The binder covers a patch of bacterial thioredoxin made mostly of loops. A methionine- and proline-rich stretch runs into a helix, flanked by a loop with aromatic residues nearby and another carrying isoleucine, glutamine and asparagine.

Target sequence: MMLHTKLNHIESTQQYQELLSSGKKIAVVCGRMGPMCIPVYDVMDSLKTKYPDVEFMDMEFDAPVAAETIRRLPETRSFQGLPFTVYFRDGKVAAATSSIQNKQQVKEILDAKLK

Starting nanobody: QVQLVESGGGLVQAGGSLRLSCAASGRTGSIRAIGWFRQAQGKEREFVATIPMRSGRTYYTNSVKGRFTISRDDATNTVYLQMNSLKPEDTAIYYCAAEARRPGSLGTLPLEEEYWGQGTQVTVSS

The predicted pose of the binder on its target:
């Protein structure tokens, strides 16, 4: 099932690997279309113009790509709620959070870990 | 496993107020959050407000901040949306939705299910 958001989607493991190897800064929101996830997609969309160096992506939690990538990370292993939000710098995880996040929480992570 | 019933919709003049209710039943202990969404005719469903059960920290879409308040009553398993200073653009079908833990889930990753109510119409006349 495809996420109905304004974010670009990661739909394959190859796409994920290419993004990580690109040297870009990436924020991936891996979730569904529920009340804890949608606000986070909206926060990320609202931050695109303030953080033009960051690729803001979503990923459908139940898709095969999620099982092969985001859901296997050591940083997400103990997470109890959606969405999984993972921030990458230079192909490595710089931060990860679970569950709903507001704009200030996301900005603090972007400023501390991806600048 | 979780049923949600909205009530409290109706017709109101601009500037008026309404209070919507979302009564939850069934496996209510598995609910992690309840939120409100709305869909105006010809538009996509949009997020309005949510309240996670553990933290109780409320979240709102920008267009309703300061006018709408989401709250809960744990004794009755009911979540409310108090809508003040209503505007014609608030006209929509309002749905409540729950994100709940799937029973019997195992492994290293959470499994959650989404439940939706049938909706209640809110019409704000100018």
């Amino acid at each position: 099932m495809m996420l109905h958001t304004k974010l670009n989607h990661i739909e394959s493991t190859q796409q994920y690997q290419e993004l990580l190897s690109s040297g870009k800064k990436i924020a991936v929101v891996c979730g569904r279309m529920g009340p804890m996830c949608i606000p986070v997609y909206d926060v990320m969309d609202s931050l695109k113009t303030k953080y033009p160096d960051v690729e803001f992506m979503d990923m459908e939690f139940d898709a095969p790509v999620a099982a092969e990538t985001i859901r296997r990370l050591p940083e997400t292993r103990s997470f109890q709620g959606l969405p999984f939000t993972v921030y990458f710098r230079d192909g490595k995880v710089a931060a990860a959070t679970s569950s709903i996040q507001n704009k200030q929480q996301v900005k603090e992570i972007l400023d501390a870990k991806l600048k | 496993q979780v049923q949600l019933v909205e009530s409290g919709g109706g017709l109101v003049q601009a500037g008026g107020s309404l209070r919507l209710s979302c009564a939850a039943s069934g496996r209510t202990g598995s609910i992690r959050a309840i939120g409100w969404f709305r869909q105006a005719q010809g538009k996509e469903r949009e997020f309005v407000a949510t309240i996670p059960m553990r933290s109780g920290r409320t979240y709102y879409t920008n267009s309703v901040k300061g006018r709408f308040t989401i709250s809960r009553d744990d004794a009755t398993n009911t979540v409310y949306l108090q809508m003040n200073s209503l505007k014609p653009e608030d006209t929509a079908i309002y749905y409540c939705a729950a994100e709940a833990r799937r029973p019997g889930s195992l492994g290293t990753l959470p499994l959650e299910e989404e439940y939706w109510g049938q909706g209640t119409q809110v019409t704000v006349s100018s």

Numbering is sequential along each chain and follows no antibody scheme. All structures and binding verdicts here are computed, and none is measured. Each step makes swaps in the template, the best design so far, and is compared with it.

At the start, the binder's framework residues F37 and F47 cover target P35, I38 and P39. CDR2 lies against target I100, and CDR3 spans the surface from G34 to F84.

## Step 1: R57S/E112D

Binder R57, in CDR2, only grazes target N102, while E112, in CDR3, hydrogen-bonds through its backbone to target R32. The design ranks about the same, so the template stays. S57 makes no lasting contact and D112 keeps the backbone bond, suggesting that neither original side chain contributes much.

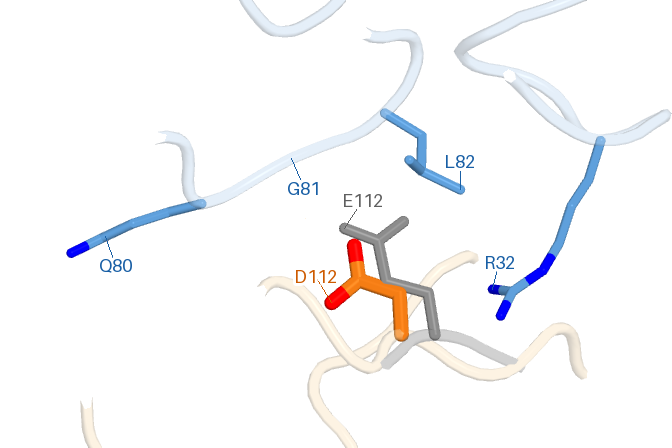
E112D beside target R32, Q80, G81 and L82, with the old side chain gray, the new one orange and target residues blue. In every panel, a dashed line is a polar contact in that particular model; the text counts only contacts that most of the models share.

## Step 2: P110W/E112F

In CDR3, P110 rests against target F61, Q80, G81 and F84, and E112 offers its backbone bond to target R32. The modelled interface improves greatly, and this becomes the template.

W110 lies against Q80 alone. F112 keeps the backbone bond and takes over the proline's patch, adding target L82. Binder F37 and T50 gain contact with target G34 and P35 respectively, while binder E99 and E114 lose hydrogen bonds. Burying a phenyl ring among nonpolar residues plausibly explains the gain, though the swaps come together and share the credit.

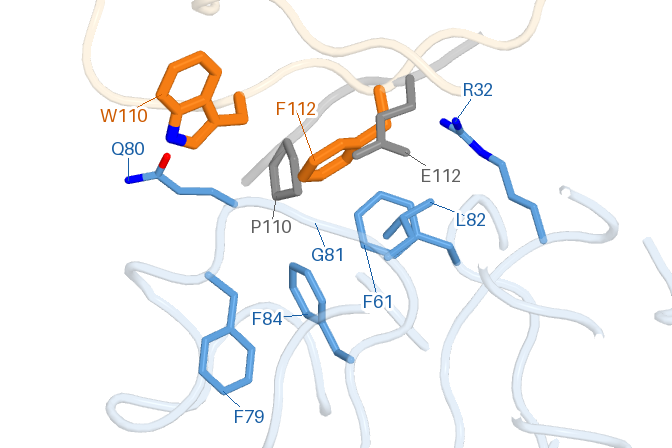
P110W/E112F with target R32, F61, Q80, L82 and F84.

## Step 3: R57E/Y59F

Both positions are in CDR2, where R57 brushes target N102 and Y59 now sits against target P39. The result is a far better predicted binder and is carried forward.

E57 lies against N102 and hydrogen-bonds to it. F59 keeps P39 and also reaches target I100, Q101 and N102. A carboxylate is a good partner for an asparagine amide, and dropping the hydroxyl may let the ring settle closer. Their separate contributions are unknown.

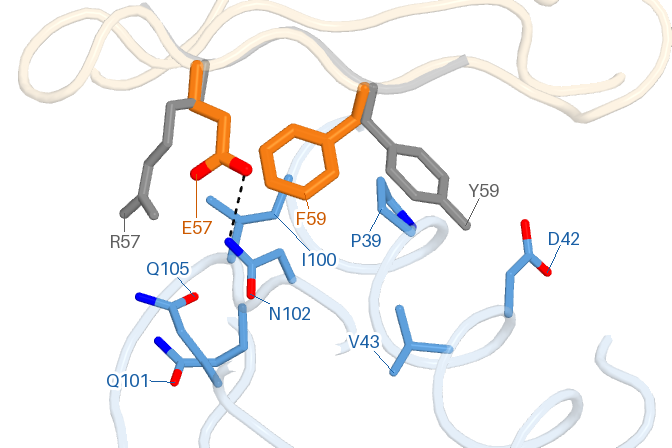
R57E/Y59F with target P39, I100, Q101 and N102.

## Step 4: R32K/E99Y

Binder R32, in CDR1, lies along target Q80 and hydrogen-bonds to its backbone and to target S99. Binder E99, in CDR3, touches target M36 and bonds to the backbone of L82. This variant is much less likely to bind, by the model, and is dropped.

K32 loses the arginine's bonds and only skims M36. Y99 retains the glutamate's contacts and adds target P35, but binder F112 loses target F84. Either swap could be responsible.

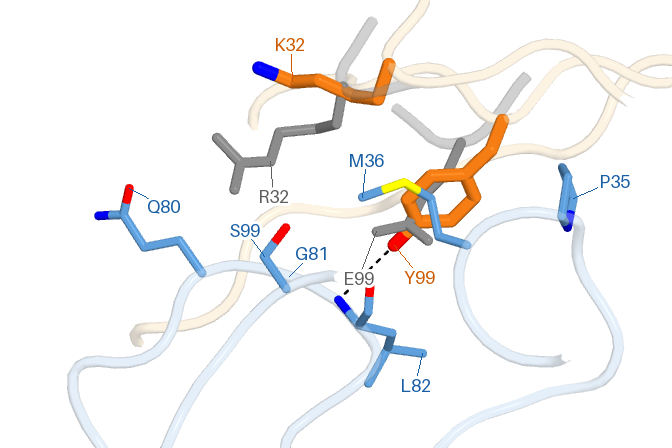
R32K/E99Y with target P35, M36, Q80, L82 and S99.

## Step 5: F112L

Binder F112 nestles among target F61, Q80, G81, L82 and F84. With leucine there, the modelled interface deteriorates sharply, so phenylalanine stays.

L112 keeps the backbone bond to target R32, but of that patch it reaches only G81 and L82. Binder L109 picks up F84, while binder R32 leaves Q80. Greasiness alone seems insufficient here: the site probably needs the reach and flat face of a ring.

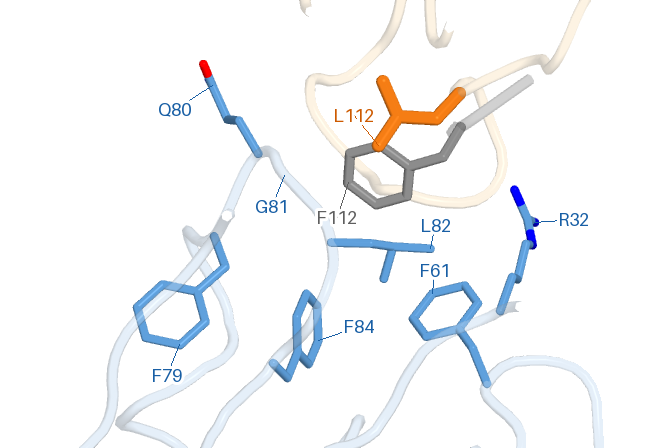
F112L with target F61, Q80, G81, L82 and F84.

## Step 6: R101D

Binder R101, in CDR3, rests on target Q80 and hydrogen-bonds to it. The aspartate version is expected to be a much weaker binder and is set aside.

D101 has no stable contact, and binder R32 also loses its hold on target Q80 and S99. A short acid may suit this spot poorly, perhaps because it cannot donate a hydrogen bond to the nearby carbonyls.

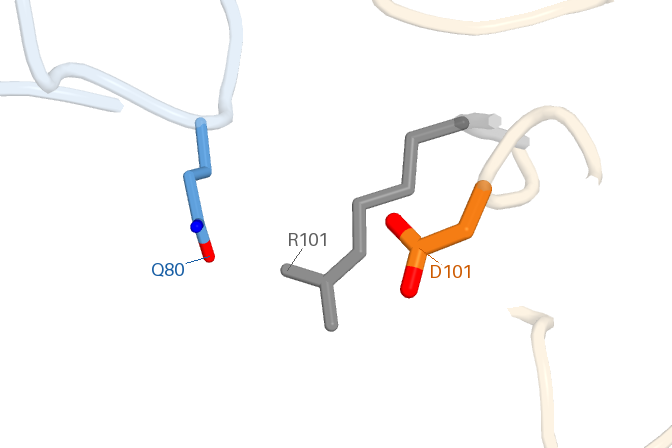
R101D beside target Q80.

## Step 7: P52V/E114D

P52, in CDR2, sits against target I100, and E114, in CDR3, lightly touches target R32, M33 and G34. The pair ranks lower and is not kept.

V52 hardly reaches I100, D114 remains marginal, and binder E57 no longer lies snugly against target N102. Proline's rigidity may help position CDR2, although E114D could contribute to the loss.

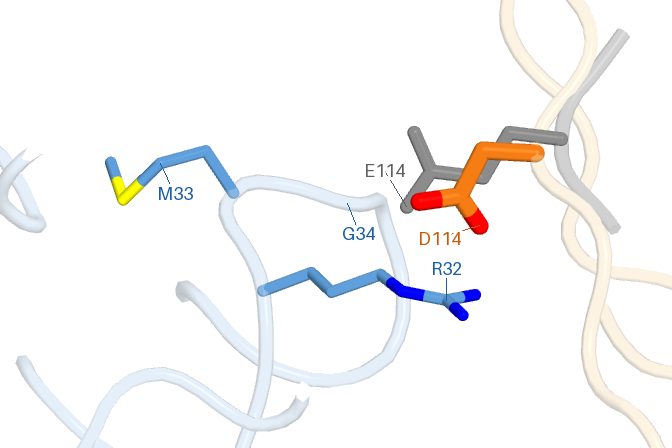
E114D with target R32, M33 and G34.

## Step 8: E99Y/T108G

Binder E99 contacts target M36 and the L82 backbone, whereas T108, also in CDR3, has no persistent partner. This is a far poorer predicted binder, leaving the template unchanged.

Y99 touches target P35, M36 and L82, and G108 grazes Q80. Binder R32 loses target Q80 and S99. Tyrosine's bulk or glycine's flexibility could be unsettling the loops.

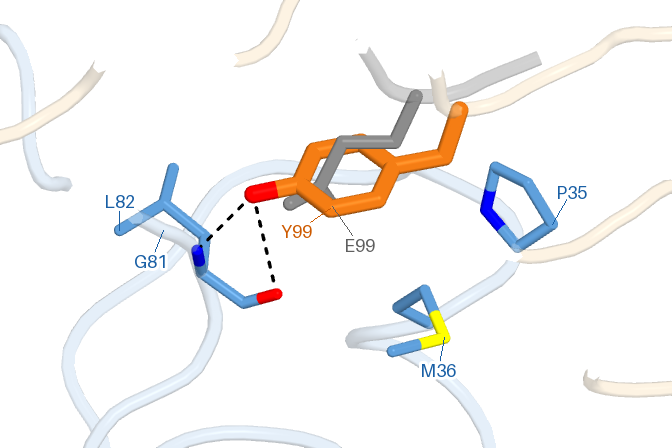
E99Y with target P35, M36, G81 and L82.

## Step 9: E99Y

Here binder E99, with its M36 contact and L82 backbone bond, is the only residue swapped. The design ranks far lower, and glutamate is retained.

Y99 keeps both interactions and adds target P35, yet binder R32 again loses Q80 and S99. The ring probably crowds this central part of the interface. Tyrosine alone could account for steps 4 and 8, so those say little about R32K or T108G.

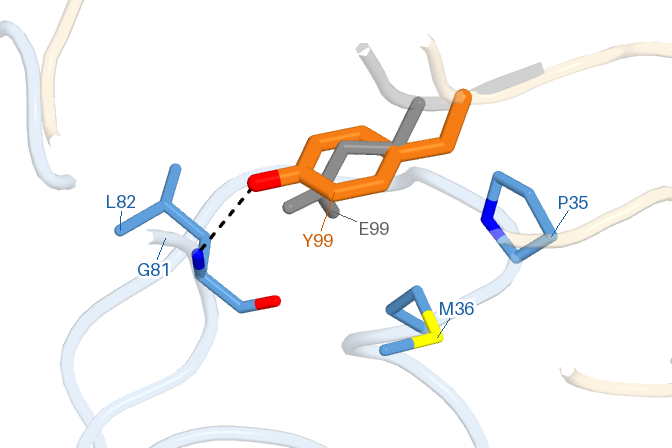
E99Y as a single swap, with target P35, M36, G81 and L82.

## Step 10: F59L/E114Q

Binder F59 spans target P39, I100, Q101 and N102, while E114 skims target R32, M33 and G34. The model makes this variant much less likely to bind, and it is discarded.

L59 holds only I100, and Q114 meets target P35. Binder P52 loses I100, and binder R32 loses its bonds to the target. Leucine seems too small to bridge the helix and loop, though its effect is not isolated.

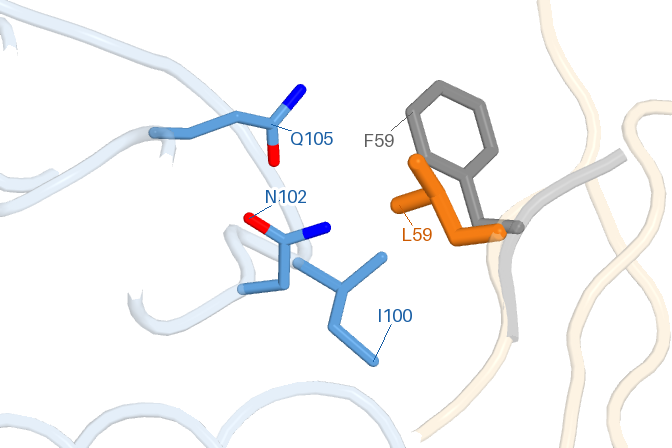
F59L with target I100, N102 and Q105, the old binder laid onto the new pose.

## Step 11: R32L

Binder R32 touches target Q80 and hydrogen-bonds to its backbone and to S99. With leucine, the design is expected to be a stronger binder, and it becomes the template.

L32 gives up those bonds and settles against target M36. Binder L109 gains target R77, while E99 loses its bond to L82. Nonpolar contact with methionine may be worth more than bonds that require stripping water from a charged group. This also cautions against blaming earlier declines on the arginine's lost bonds alone.

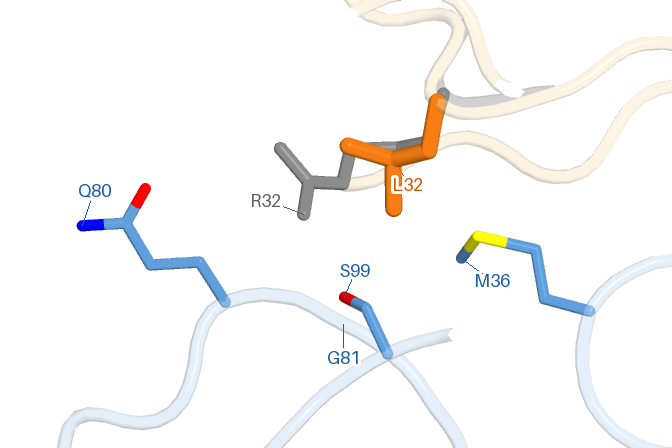
R32L with target M36, Q80, G81 and S99.

## Step 12: R101S

Binder R101 still leans on target Q80 and hydrogen-bonds to it. Predicted binding is essentially unchanged, and the template keeps arginine.

S101 bonds to the Q80 backbone, and binder E99 gains a bond to the M36 backbone, while L109 leaves target R77. Together with step 6, on an earlier template, this suggests that a hydrogen-bond donor matters more here than length or positive charge.

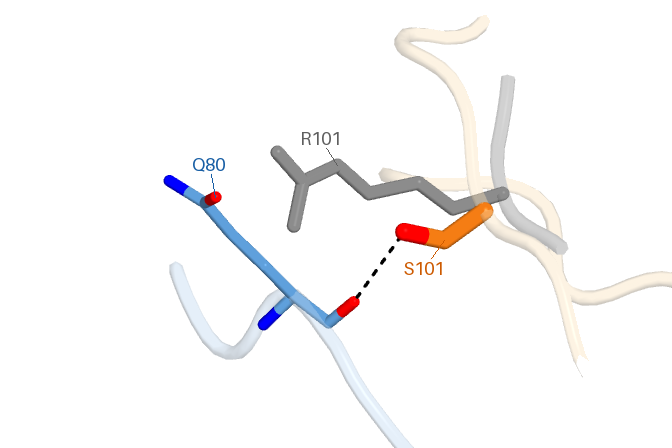
R101S beside target Q80.

## Step 13: T108L/F112T

Binder T108 has no regular contact, while F112 fills the patch around target F61, L82 and F84. The modelled interface deteriorates badly, and neither swap is kept.

L108 finds no partner. T112 adds a hydrogen bond to target R32 but vacates the patch, and binder R101 loses Q80. Given step 5, the missing ring is the likelier cause.

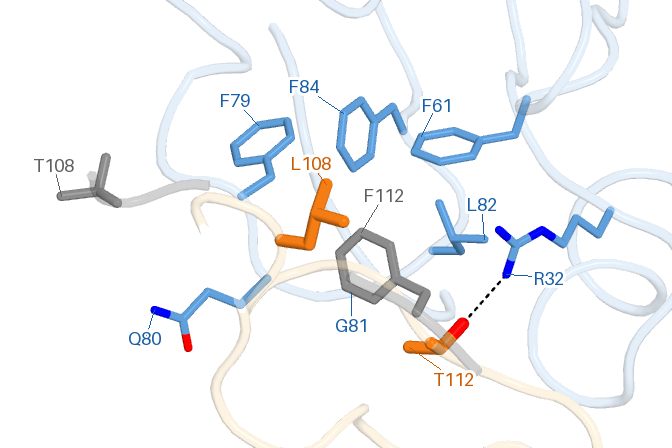
T108L/F112T with target R32, F61, Q80, L82 and F84.

## Step 14: T108Q/L109D

In CDR3, T108 remains unengaged and L109 lies against target R77. The variant ranks level with the template, which stays.

Q108 makes no lasting contact, and D109 only brushes R77 despite their opposite charges. This edge of the interface appears tolerant.

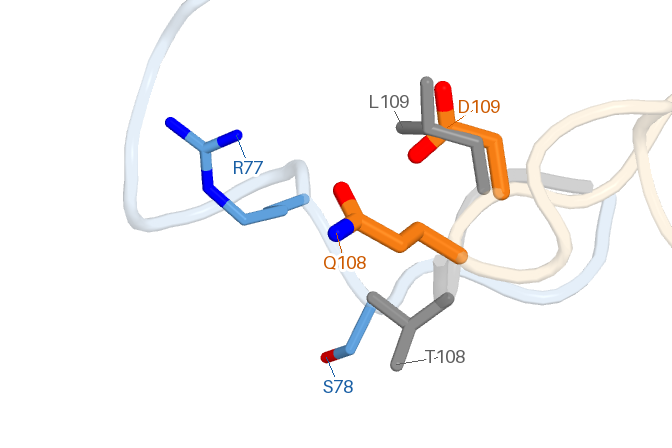
T108Q/L109D with target R77 and S78.

## Step 15: T108N

Binder T108, which has no consistent target partner, is swapped alone. The design is about as likely to bind, by the model, and threonine stays.

N108 hydrogen-bonds to the backbone of target R71. Binder E99 gains contact with L82, and L109 loses R77. A peripheral bond may do little more than replace one to water.

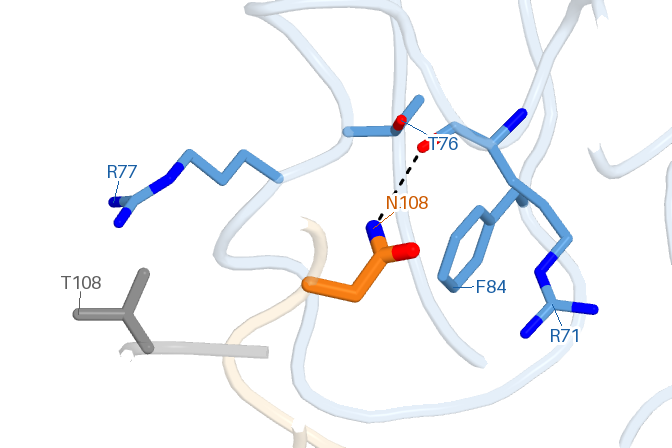
T108N with target R71, T76, R77 and F84, the old binder laid onto the new pose.

## Step 16: F59I/R101Q

Binder F59 covers target P39 and I100 through N102, and binder R101 bonds to target Q80. The result is a much poorer predicted binder and is not adopted.

I59 keeps P39 and I100 but loses target Q101 and N102. The new glutamine scarcely reaches Q80, and binder F37 and T50 lose target G34 and P35 respectively. Since serine is tolerated at binder position 101, suspicion falls mainly on the lost ring, as in step 10.

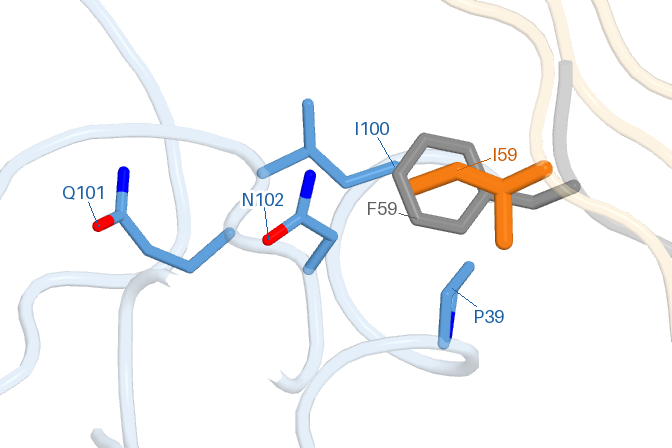
F59I with target P39, I100, Q101 and N102.

## What the target wants

The best design is the template from step 11, carrying R32L/R57E/Y59F/P110W/E112F. It ranks far above the start, and its interface is predicted with confidence.

Final sequence: QVQLVESGGGLVQAGGSLRLSCAASGRTGSILAIGWFRQAQGKEREFVATIPMRSGETFYTNSVKGRFTISRDDATNTVYLQMNSLKPEDTAIYYCAAEARRPGSLGTLWLFEEYWGQGTQVTVSS

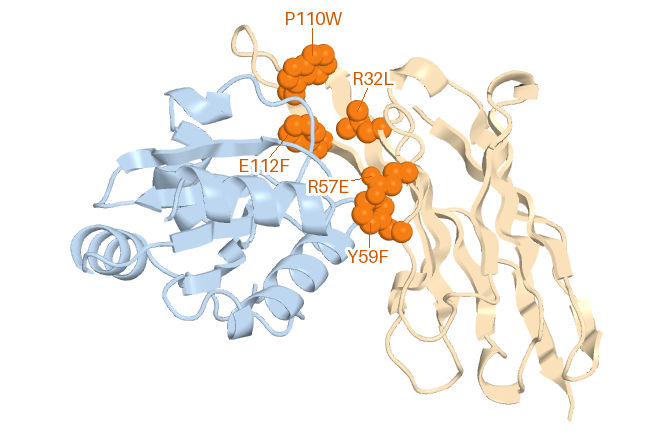
The final complex, with the target pale blue, the binder pale orange and the side chains that differ from the start as orange spheres.

The predictions favor phenylalanine at binder position 112, against target F61, L82 and F84, and at position 59, bridging target P39 and I100 through N102. Between them, binder F37, F47 and T50 cover the stretch from target G34 to P39, and leucine at position 32 suits target M36. Binder E57, bonded to target N102, and W110, against Q80, belong to favorable pairs but are never tested alone.

Binder position 101 appears to want a hydrogen-bond donor for target Q80, such as arginine or serine, while positions 108 and 109 tolerate polar swaps. The predictions argue against smaller, nonaromatic residues at binder positions 59 and 112, tyrosine in place of E99, aspartate at 101 and the P52V/E114D pair.